Elongation factor Ts is the nucleotide exchange factor for elongation factor Tu. The target here is a sequence from the Flavobacteriales protein, possibly a single domain of it.

Target sequence: MHAGNKLASLVSLSKKTPDSPEISKNISMQVAAMNPIALDKESVDKNTIDKETQIIKEQLIQEGKPEKIIENIAKGKLNKFFKDNTLINQNYIKESKISVKDYINSIDKELEIRNFSRLSLS

The site comprises an exposed β-strand, a helix on one side of it and a second strand on the other. The starting design is a 72-residue minibinder.

Starting sequence: MSDEDEVRIRVKFTLQGREFEIEASPDDDEDEPIVVAILVIDDDGEPYYIEFRVPLSAAQKVLDRIMEALRR

Modelled complex:
Amino acid sequence: MHAGNKLASLVSLSKKTPDSPEISKNISMQVAAMNPIALDKESVDKNTIDKETQIIKEQLIQEGKPEKIIENIAKGKLNKFFKDNTLINQNYIKESKISVKDYINSIDKELEIRNFSRLSLS
Amino acid sequence: MSDEDEVRIRVKFTLQGREFEIEASPDDDEDEPIVVAILVIDDDGEPYYIEFRVPLSAAQKVLDRIMEALRR
């Protein structure tokens, strides 16, 4: 085994088009680089949402935030969690001012990501 | 019903100077092939990219076999 962080990602798309090789290459790089946990917010399992919410609220309590505002701050942090960790909502690494969904739609509005996977050696 | 009709997908490719011939069967014989991309990145950052058309479950088995081989 060679030392280092070898990494692979797999991306599958809803259809084959002249643009799909470029899109699949760019999205597979996105997956490798940004390690999303799910395709979209709806795909994040409830247990993960509950755990992340609990971590956020416990951290806010530890920081001494007033209980009155914790709920609103936690909602904002959870929204950021979804944005950062769901593939279609992540900032696209080659053009960070747009989302991955925006990138795909700019080329083909009917093309969808079906699945992705990421594996690393370490 | 036919027990001899198992679908087998054979993928031949070269990755990082190594030759691969991987045979995988999809989990469901009726799954349609889709465009699947696999990207491999080593520590030096040069991406190796392969694309094929196979059912998703077969592609996942190919990914697993690639990672197993790279571990060694």

All structures and changes in binding described here are computational predictions, and none is measured experimentally. In the starting model, the binder's third strand pairs with the target strand from Leu7 to Leu13. Its fourth strand faces the target helix around Pro21 and Lys25, while its own helix covers target Leu10 and Leu119. Each variant is compared with its parent, the best design up to that point.

## Positions 35, 36 and 70

V35Y/V36L/L70F is predicted to be severely damaging. In the parent, binder Val35 and Val36 rest against target Lys16 and Leu10, respectively, and binder Leu70 grazes target Leu121. The variant cannot be placed on the target with confidence. Larger side chains may crowd the paired strands, but no single substitution can be blamed.

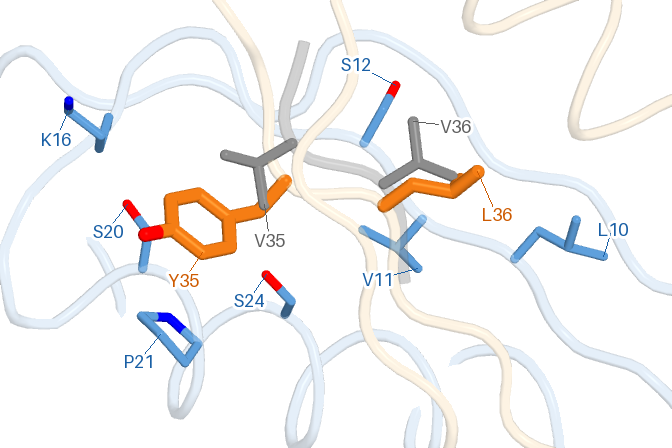
V35Y/V36L near target Leu10 and Lys16, with old side chains in gray, new ones in orange and target residues in blue. Each close-up shows one of several predicted models, with close polar atoms joined by dashes; the text counts only contacts that most of the models share.

## Positions 56 and 63

L56I/L63K is predicted to impair binding greatly, and no reliable complex emerges. The parent's Leu56 contacts target Asn115, and its Leu63 lies against target Leu10 and Leu119. Burying a charged lysine against these leucines is the likelier cause.

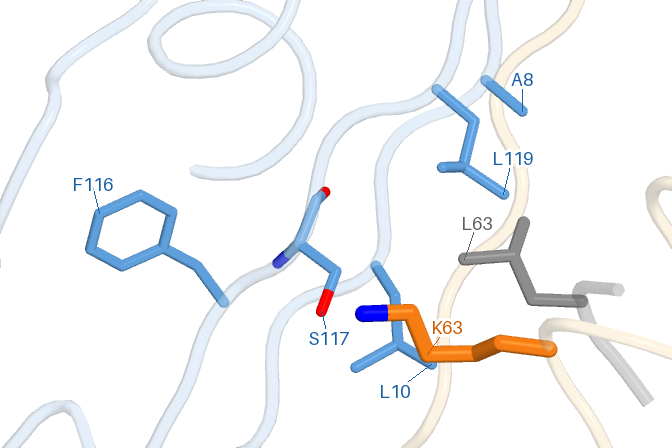
L63K, superimposed on the parent's pose, beside target Ala8, Leu10 and Leu119.

## Positions 35 and 51

V35T/E51R is predicted to be tolerated, without displacing the parent. Binder Thr35 keeps the backbone hydrogen bond to target Leu13 but loses contact with target Lys16. Binder Arg51 meets target Pro21 as the glutamate does, suggesting that this contact depends little on charge.

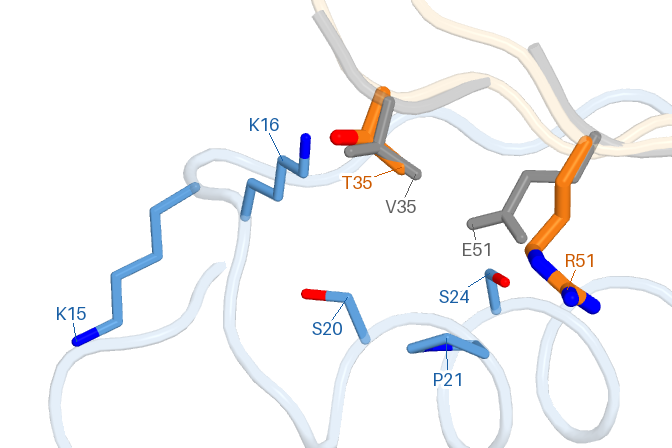
V35T/E51R with target Lys16 and Pro21.

## Positions 35 and 64

V35P/D64Y is predicted to improve binding and becomes the parent. Binder Pro35 retains the backbone bond to target Leu13, for which proline can serve as acceptor, and touches target Lys15 as well as Lys16. On the binder helix, Tyr64 lies against target Leu119, which the aspartate scarcely reaches. Binder Arg53 also moves away from the like-charged target Lys16. Better packing and reduced repulsion may both contribute.

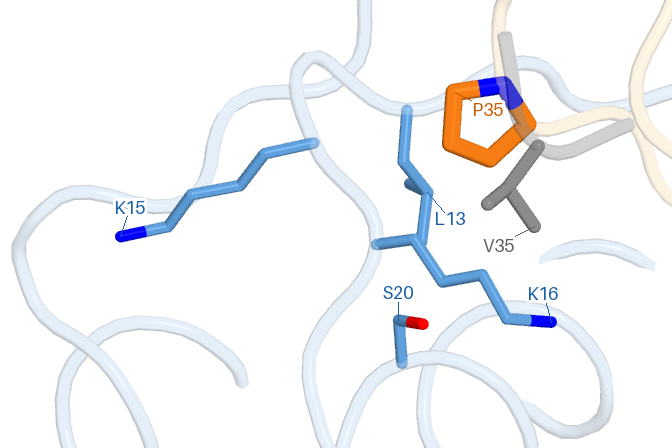
V35P among target Leu13, Lys15 and Lys16.

## Positions 43, 56 and 64

The prediction for D43I/L56T/Y64I is impaired binding. In a binder loop, Ile43 bonds to the backbone of target Asn5 but gives up the aspartate's contacts with target Gly4 and its salt bridge to target Lys6. Binder Ile64 hardly reaches target Leu119. A new hydrogen bond from binder Thr56 to target Ser12 apparently fails to compensate.

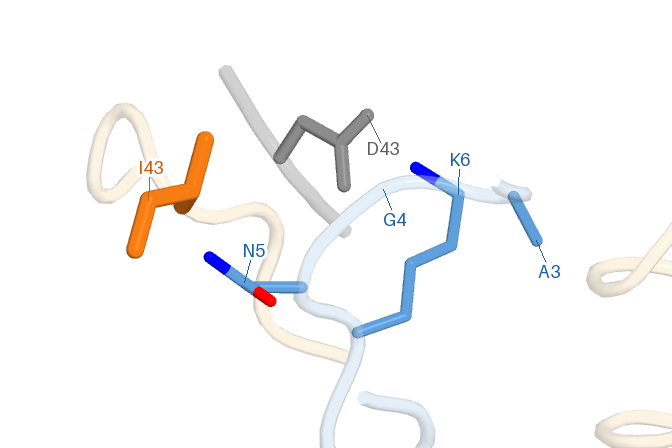
D43I beside target Gly4, Asn5 and Lys6.

## Positions 59 and 60

A59M/Q60K is predicted to be highly damaging, leaving the binding mode uncertain. Both binder helix positions make only glancing contact with target Leu10 in the parent, so lost contacts explain little. Methionine may need more room than the alanine site offers.

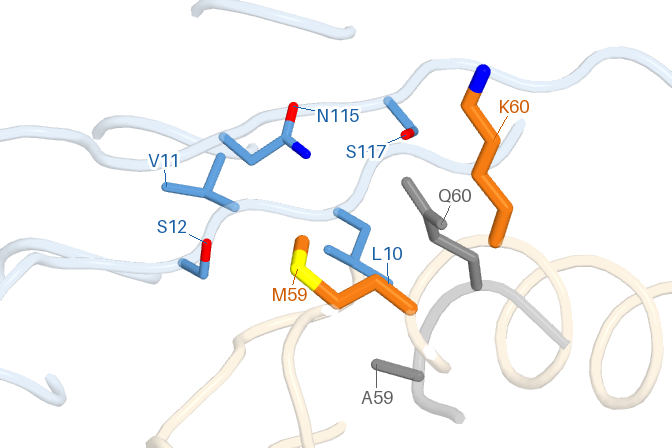
A59M/Q60K near target Leu10, Asn115 and Ser117.

## Positions 37, 39 and 63

With A37L/L39K/L63V, binding is predicted to be sharply impaired, and no dependable arrangement is found. The parent's Ala37 and Leu39 pair with the target strand while facing the target helix, at Ser24 and at Ser28 and Met29, respectively. Its Leu63 covers target Ala8, Leu10 and Leu119. Crowding at 37, buried charge at 39 and reduced coverage at 63 are all plausible causes.

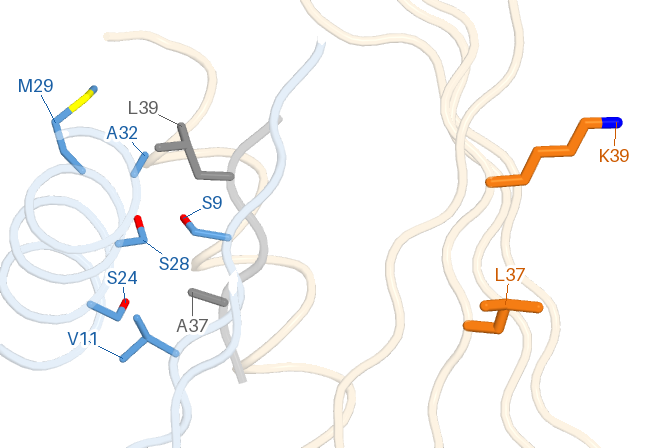
A37L/L39K, overlaid on the parent's pose, with target Ser24, Ser28 and Met29.

## Positions 39, 51 and 56

L39I/E51D/L56W is predicted to be damaging. Binder Ile39 preserves the leucine's contacts and adds target Lys25, and binder Trp56 spreads from target Asn115 onto several neighbors. However, the shorter binder Asp51 loses target Pro21, and the salt bridge from binder Asp43 to target Lys6 disappears. Broader contact in one place need not benefit the whole interface.

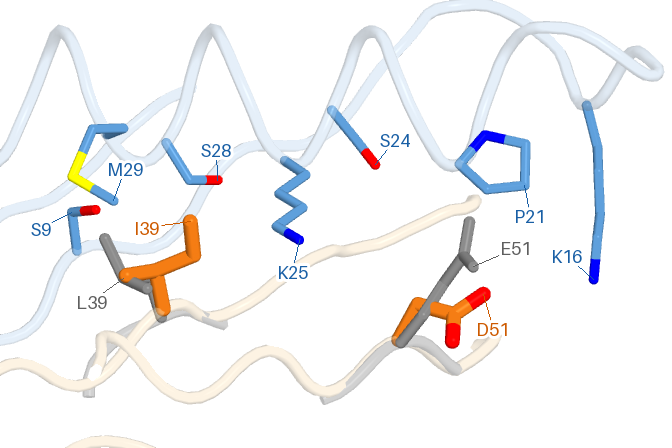
L39I/E51D facing target Pro21, Lys25, Ser28 and Met29.

## Positions 39, 49 and 71

L39G/Y49F/R71L is predicted to impair binding severely. Binder Gly39 keeps its backbone bond to target Ser9 but has no side chain to cover target Ser28 and Met29. Binder Phe49 shifts toward those residues and lacks the tyrosine's hydrogen bond to target Pro21, while binder Leu71 still meets target Leu121. Removal of the leucine at 39 probably matters most, although it is not tested alone.

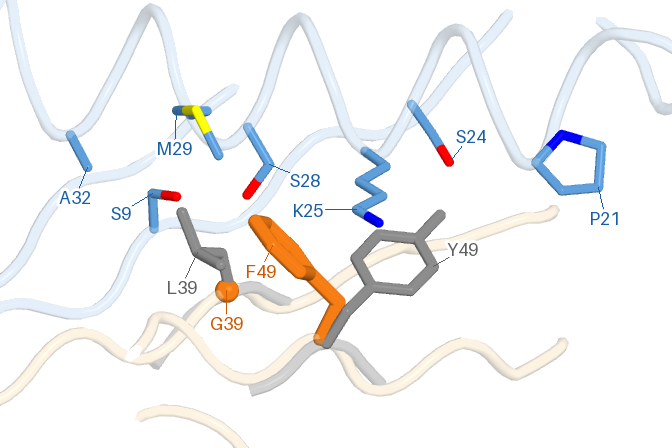
L39G/Y49F with target Pro21, Lys25, Ser28 and Met29.

## Positions 38, 51 and 64

I38L/E51F/Y64L is predicted to be neutral, so the parent stays. Binder Leu38 maintains contact with target Leu10, and binder Phe51 reaches target Lys25 in addition to Pro21. Conversely, binder Leu64 largely withdraws from target Leu119, and binder Arg53 again approaches target Lys16. Gains and losses may cancel.

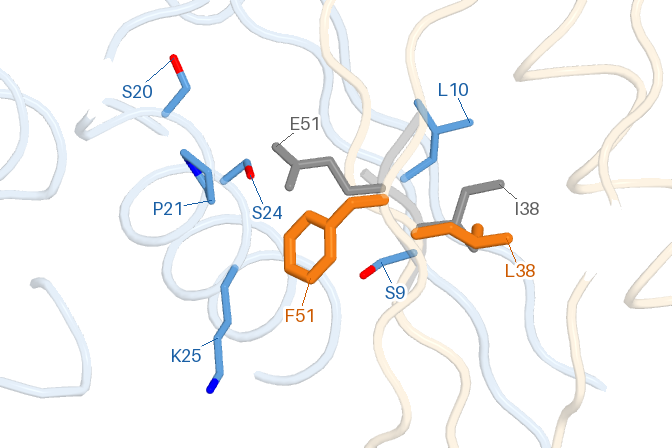
I38L/E51F near target Leu10, Pro21 and Lys25.

## Positions 49 and 51

Y49F/E51Y is predicted to be advantageous, and both substitutions are carried forward. Binder Phe49 forfeits the hydrogen bond to target Pro21 but remains against target Ser24 and Lys25. Binder Tyr51 covers target Ser20, Pro21 and Ser24, whereas glutamate touches only the proline. This helix face seems to suit aromatic packing. The result also supports Gly39, rather than Phe49, as the main liability in L39G/Y49F/R71L.

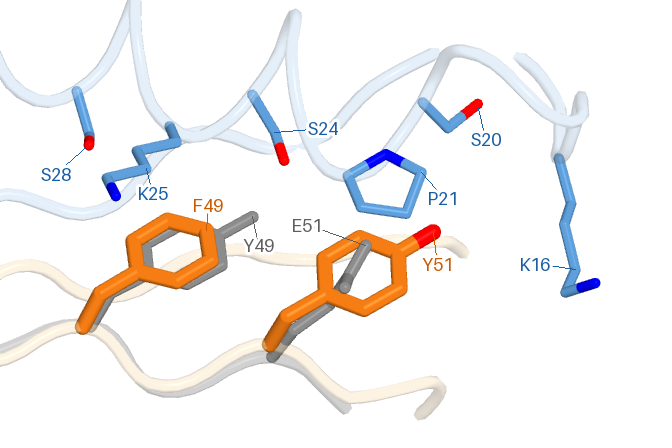
Y49F/E51Y beside target Ser20, Pro21, Ser24 and Lys25.

## Positions 36, 37 and 63

V36A/A37G/L63F is predicted to improve binding and supplies the next parent. Binder Phe63 keeps the leucine's contacts with target Ala8, Leu10 and Leu119 and adds Ser9, Ser117 and Arg118 across the same two strands. Binder Ala36 trades target Leu10 for Ser12, and binder Gly37 leaves target Ser24 while staying bonded to target Val11. The smaller strand residues may let the ring settle against the sheet, but their contributions cannot be separated from its own.

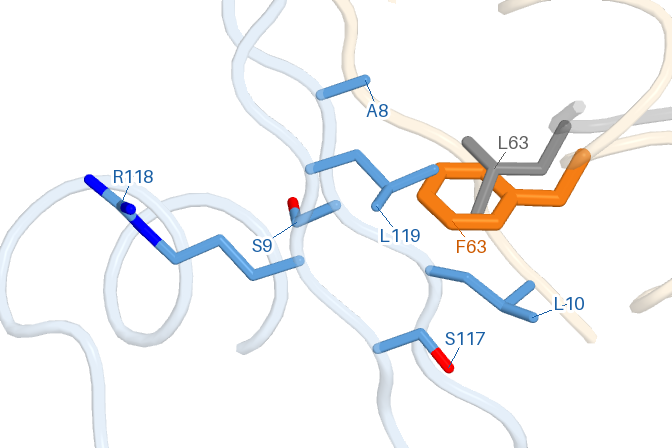
L63F over target Ala8, Leu10, Ser117 and Leu119.

## Positions 39, 43 and 56

L39F/D43E/L56V is predicted to be damaging. Binder Phe39 extends to target Ala32, and binder Glu43 gains a backbone hydrogen bond with target Gly4. The shorter binder Val56, however, only brushes target Asn115, and binder Tyr51 loses target Ser24. These packing losses may outweigh the additions.

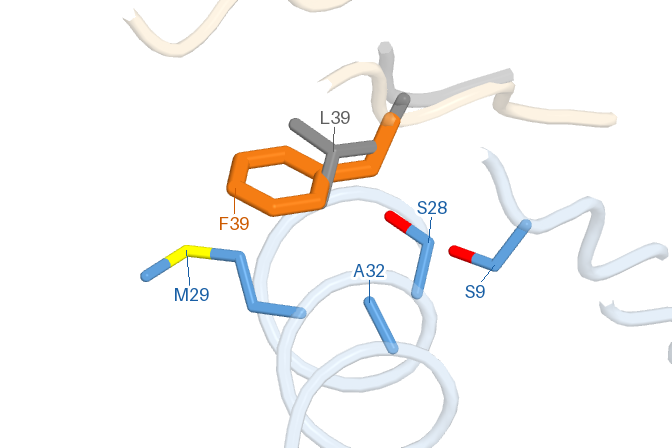
L39F with target Ser28, Met29 and Ala32.

## Positions 43 and 53

D43E/R53E is predicted to be advantageous and is adopted. Binder Glu53 forms a salt bridge with target Lys16, where arginine puts two positive charges together. Binder Glu43 bonds to the backbone of target Gly4 and touches target Asn5. Further hydrogen bonds link binder Gln16 to target Asn5 and binder Ile41 to target Lys6. Both charge complementarity and longer strand pairing could account for the gain.

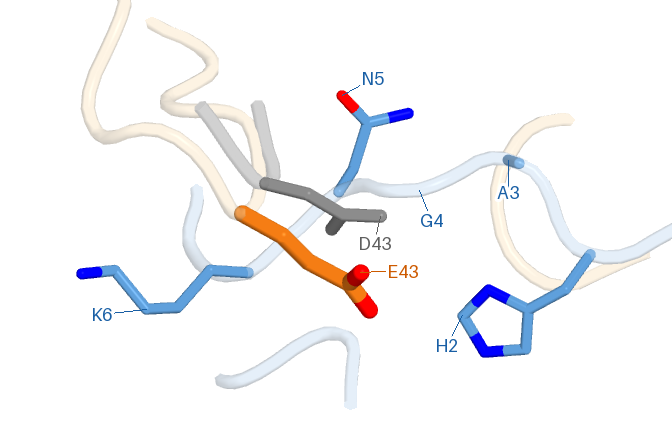
D43E alongside target Gly4, Asn5 and Lys6.

## Positions 16 and 41

Q16E/I41Q is predicted to impair binding. Binder Glu16 loses the hydrogen bond to target Asn5. Binder Gln41 keeps its backbone bond with target Leu7 but loses both the packing against that leucine and the bond to target Lys6. Because binder Glu43 also releases target Gly4, this end of the pairing appears to fray.

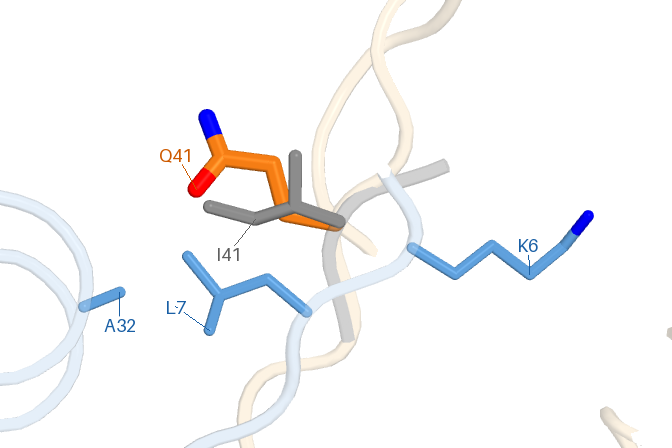
I41Q near target Lys6, Leu7 and Ala32.

## Positions 24 and 39

A24V/L39F is predicted to be tolerated but is not carried forward. Binder position 24 makes no persistent target contact with either side chain. Binder Phe39 again adds target Ala32, while some contacts with target Gly4 and Asn5 lapse. Since Phe39 is acceptable here and Glu43 is in the parent, L56V becomes the likeliest liability in L39F/D43E/L56V, although the backgrounds differ.

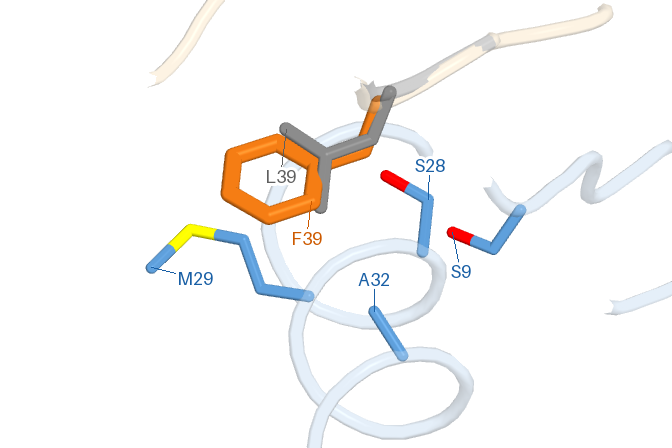
L39F beside target Ser9, Ser28, Met29 and Ala32.

## Positions 43 and 71

For E43N/R71Y, the predicted effect is damaging. Binder Asn43 still touches target Asn5 but no longer bonds to target Gly4, and the neighboring hydrogen bonds from binder Gln16 and Ile41 disappear. Binder Tyr71 rests on target Leu121, replacing the arginine's hydrogen bond to the backbone of target Ser120. Either loss of polar contacts could be responsible.

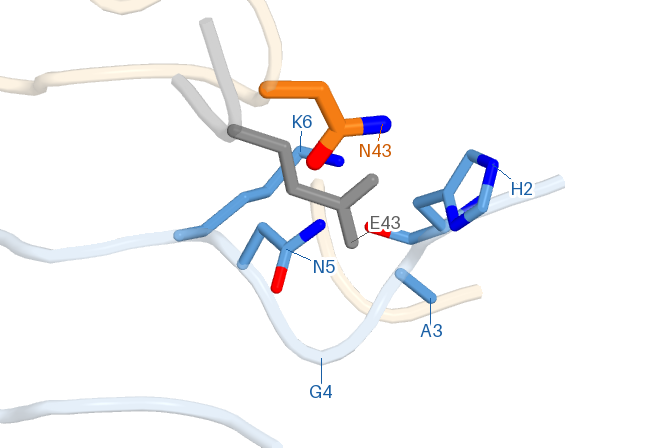
E43N with target Gly4, Asn5 and Lys6.

## The resulting interface

The best design carries V35P/V36A/A37G/D43E/Y49F/E51Y/R53E/L63F/D64Y. It is predicted to bind far better than the starting design, and its interface is modelled with confidence.

Final sequence: MSDEDEVRIRVKFTLQGREFEIEASPDDDEDEPIPAGILVIDEDGEPYFIYFEVPLSAAQKVFYRIMEALRR

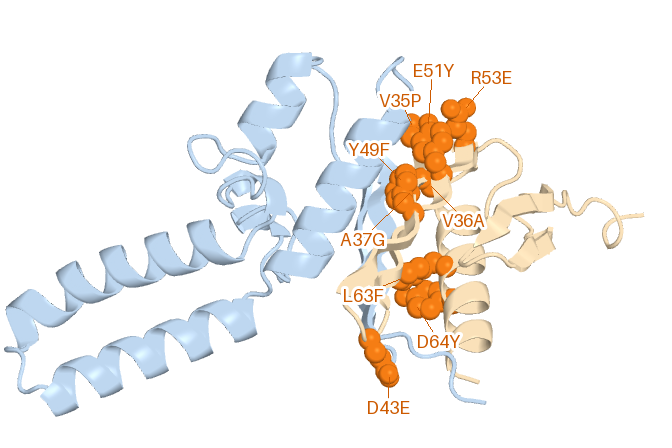
The final complex, with the target in pale blue, the binder in pale orange and side chains that differ from the start as orange spheres.

The predictions favor a binder that extends the target's sheet, with backbone hydrogen bonds from binder positions 35, 37, 39, 41 and 43 running from target Leu13 to Gly4. Side-chain preferences are inferences, since the substitutions come in groups. Along this binder segment they point to proline at 35, small residues at 36 and 37, leucine or phenylalanine at 39, isoleucine at 41 and glutamate at 43.

On one flank, the models favor aromatic binder residues at 49 and 51 against the target helix, and an acidic residue at 53 opposite target Lys16. On the other, they favor leucine at 56 against target Asn115, with binder Phe63, Tyr64 and Met67 covering the hydrophobic patch of target Ala8, Leu10 and Leu119. They disfavor combinations that add bulk at binder positions 35 to 37 or 59, put lysine at 39 or 63, remove the side chain at 39, or loosen the pairing around 41 and 43.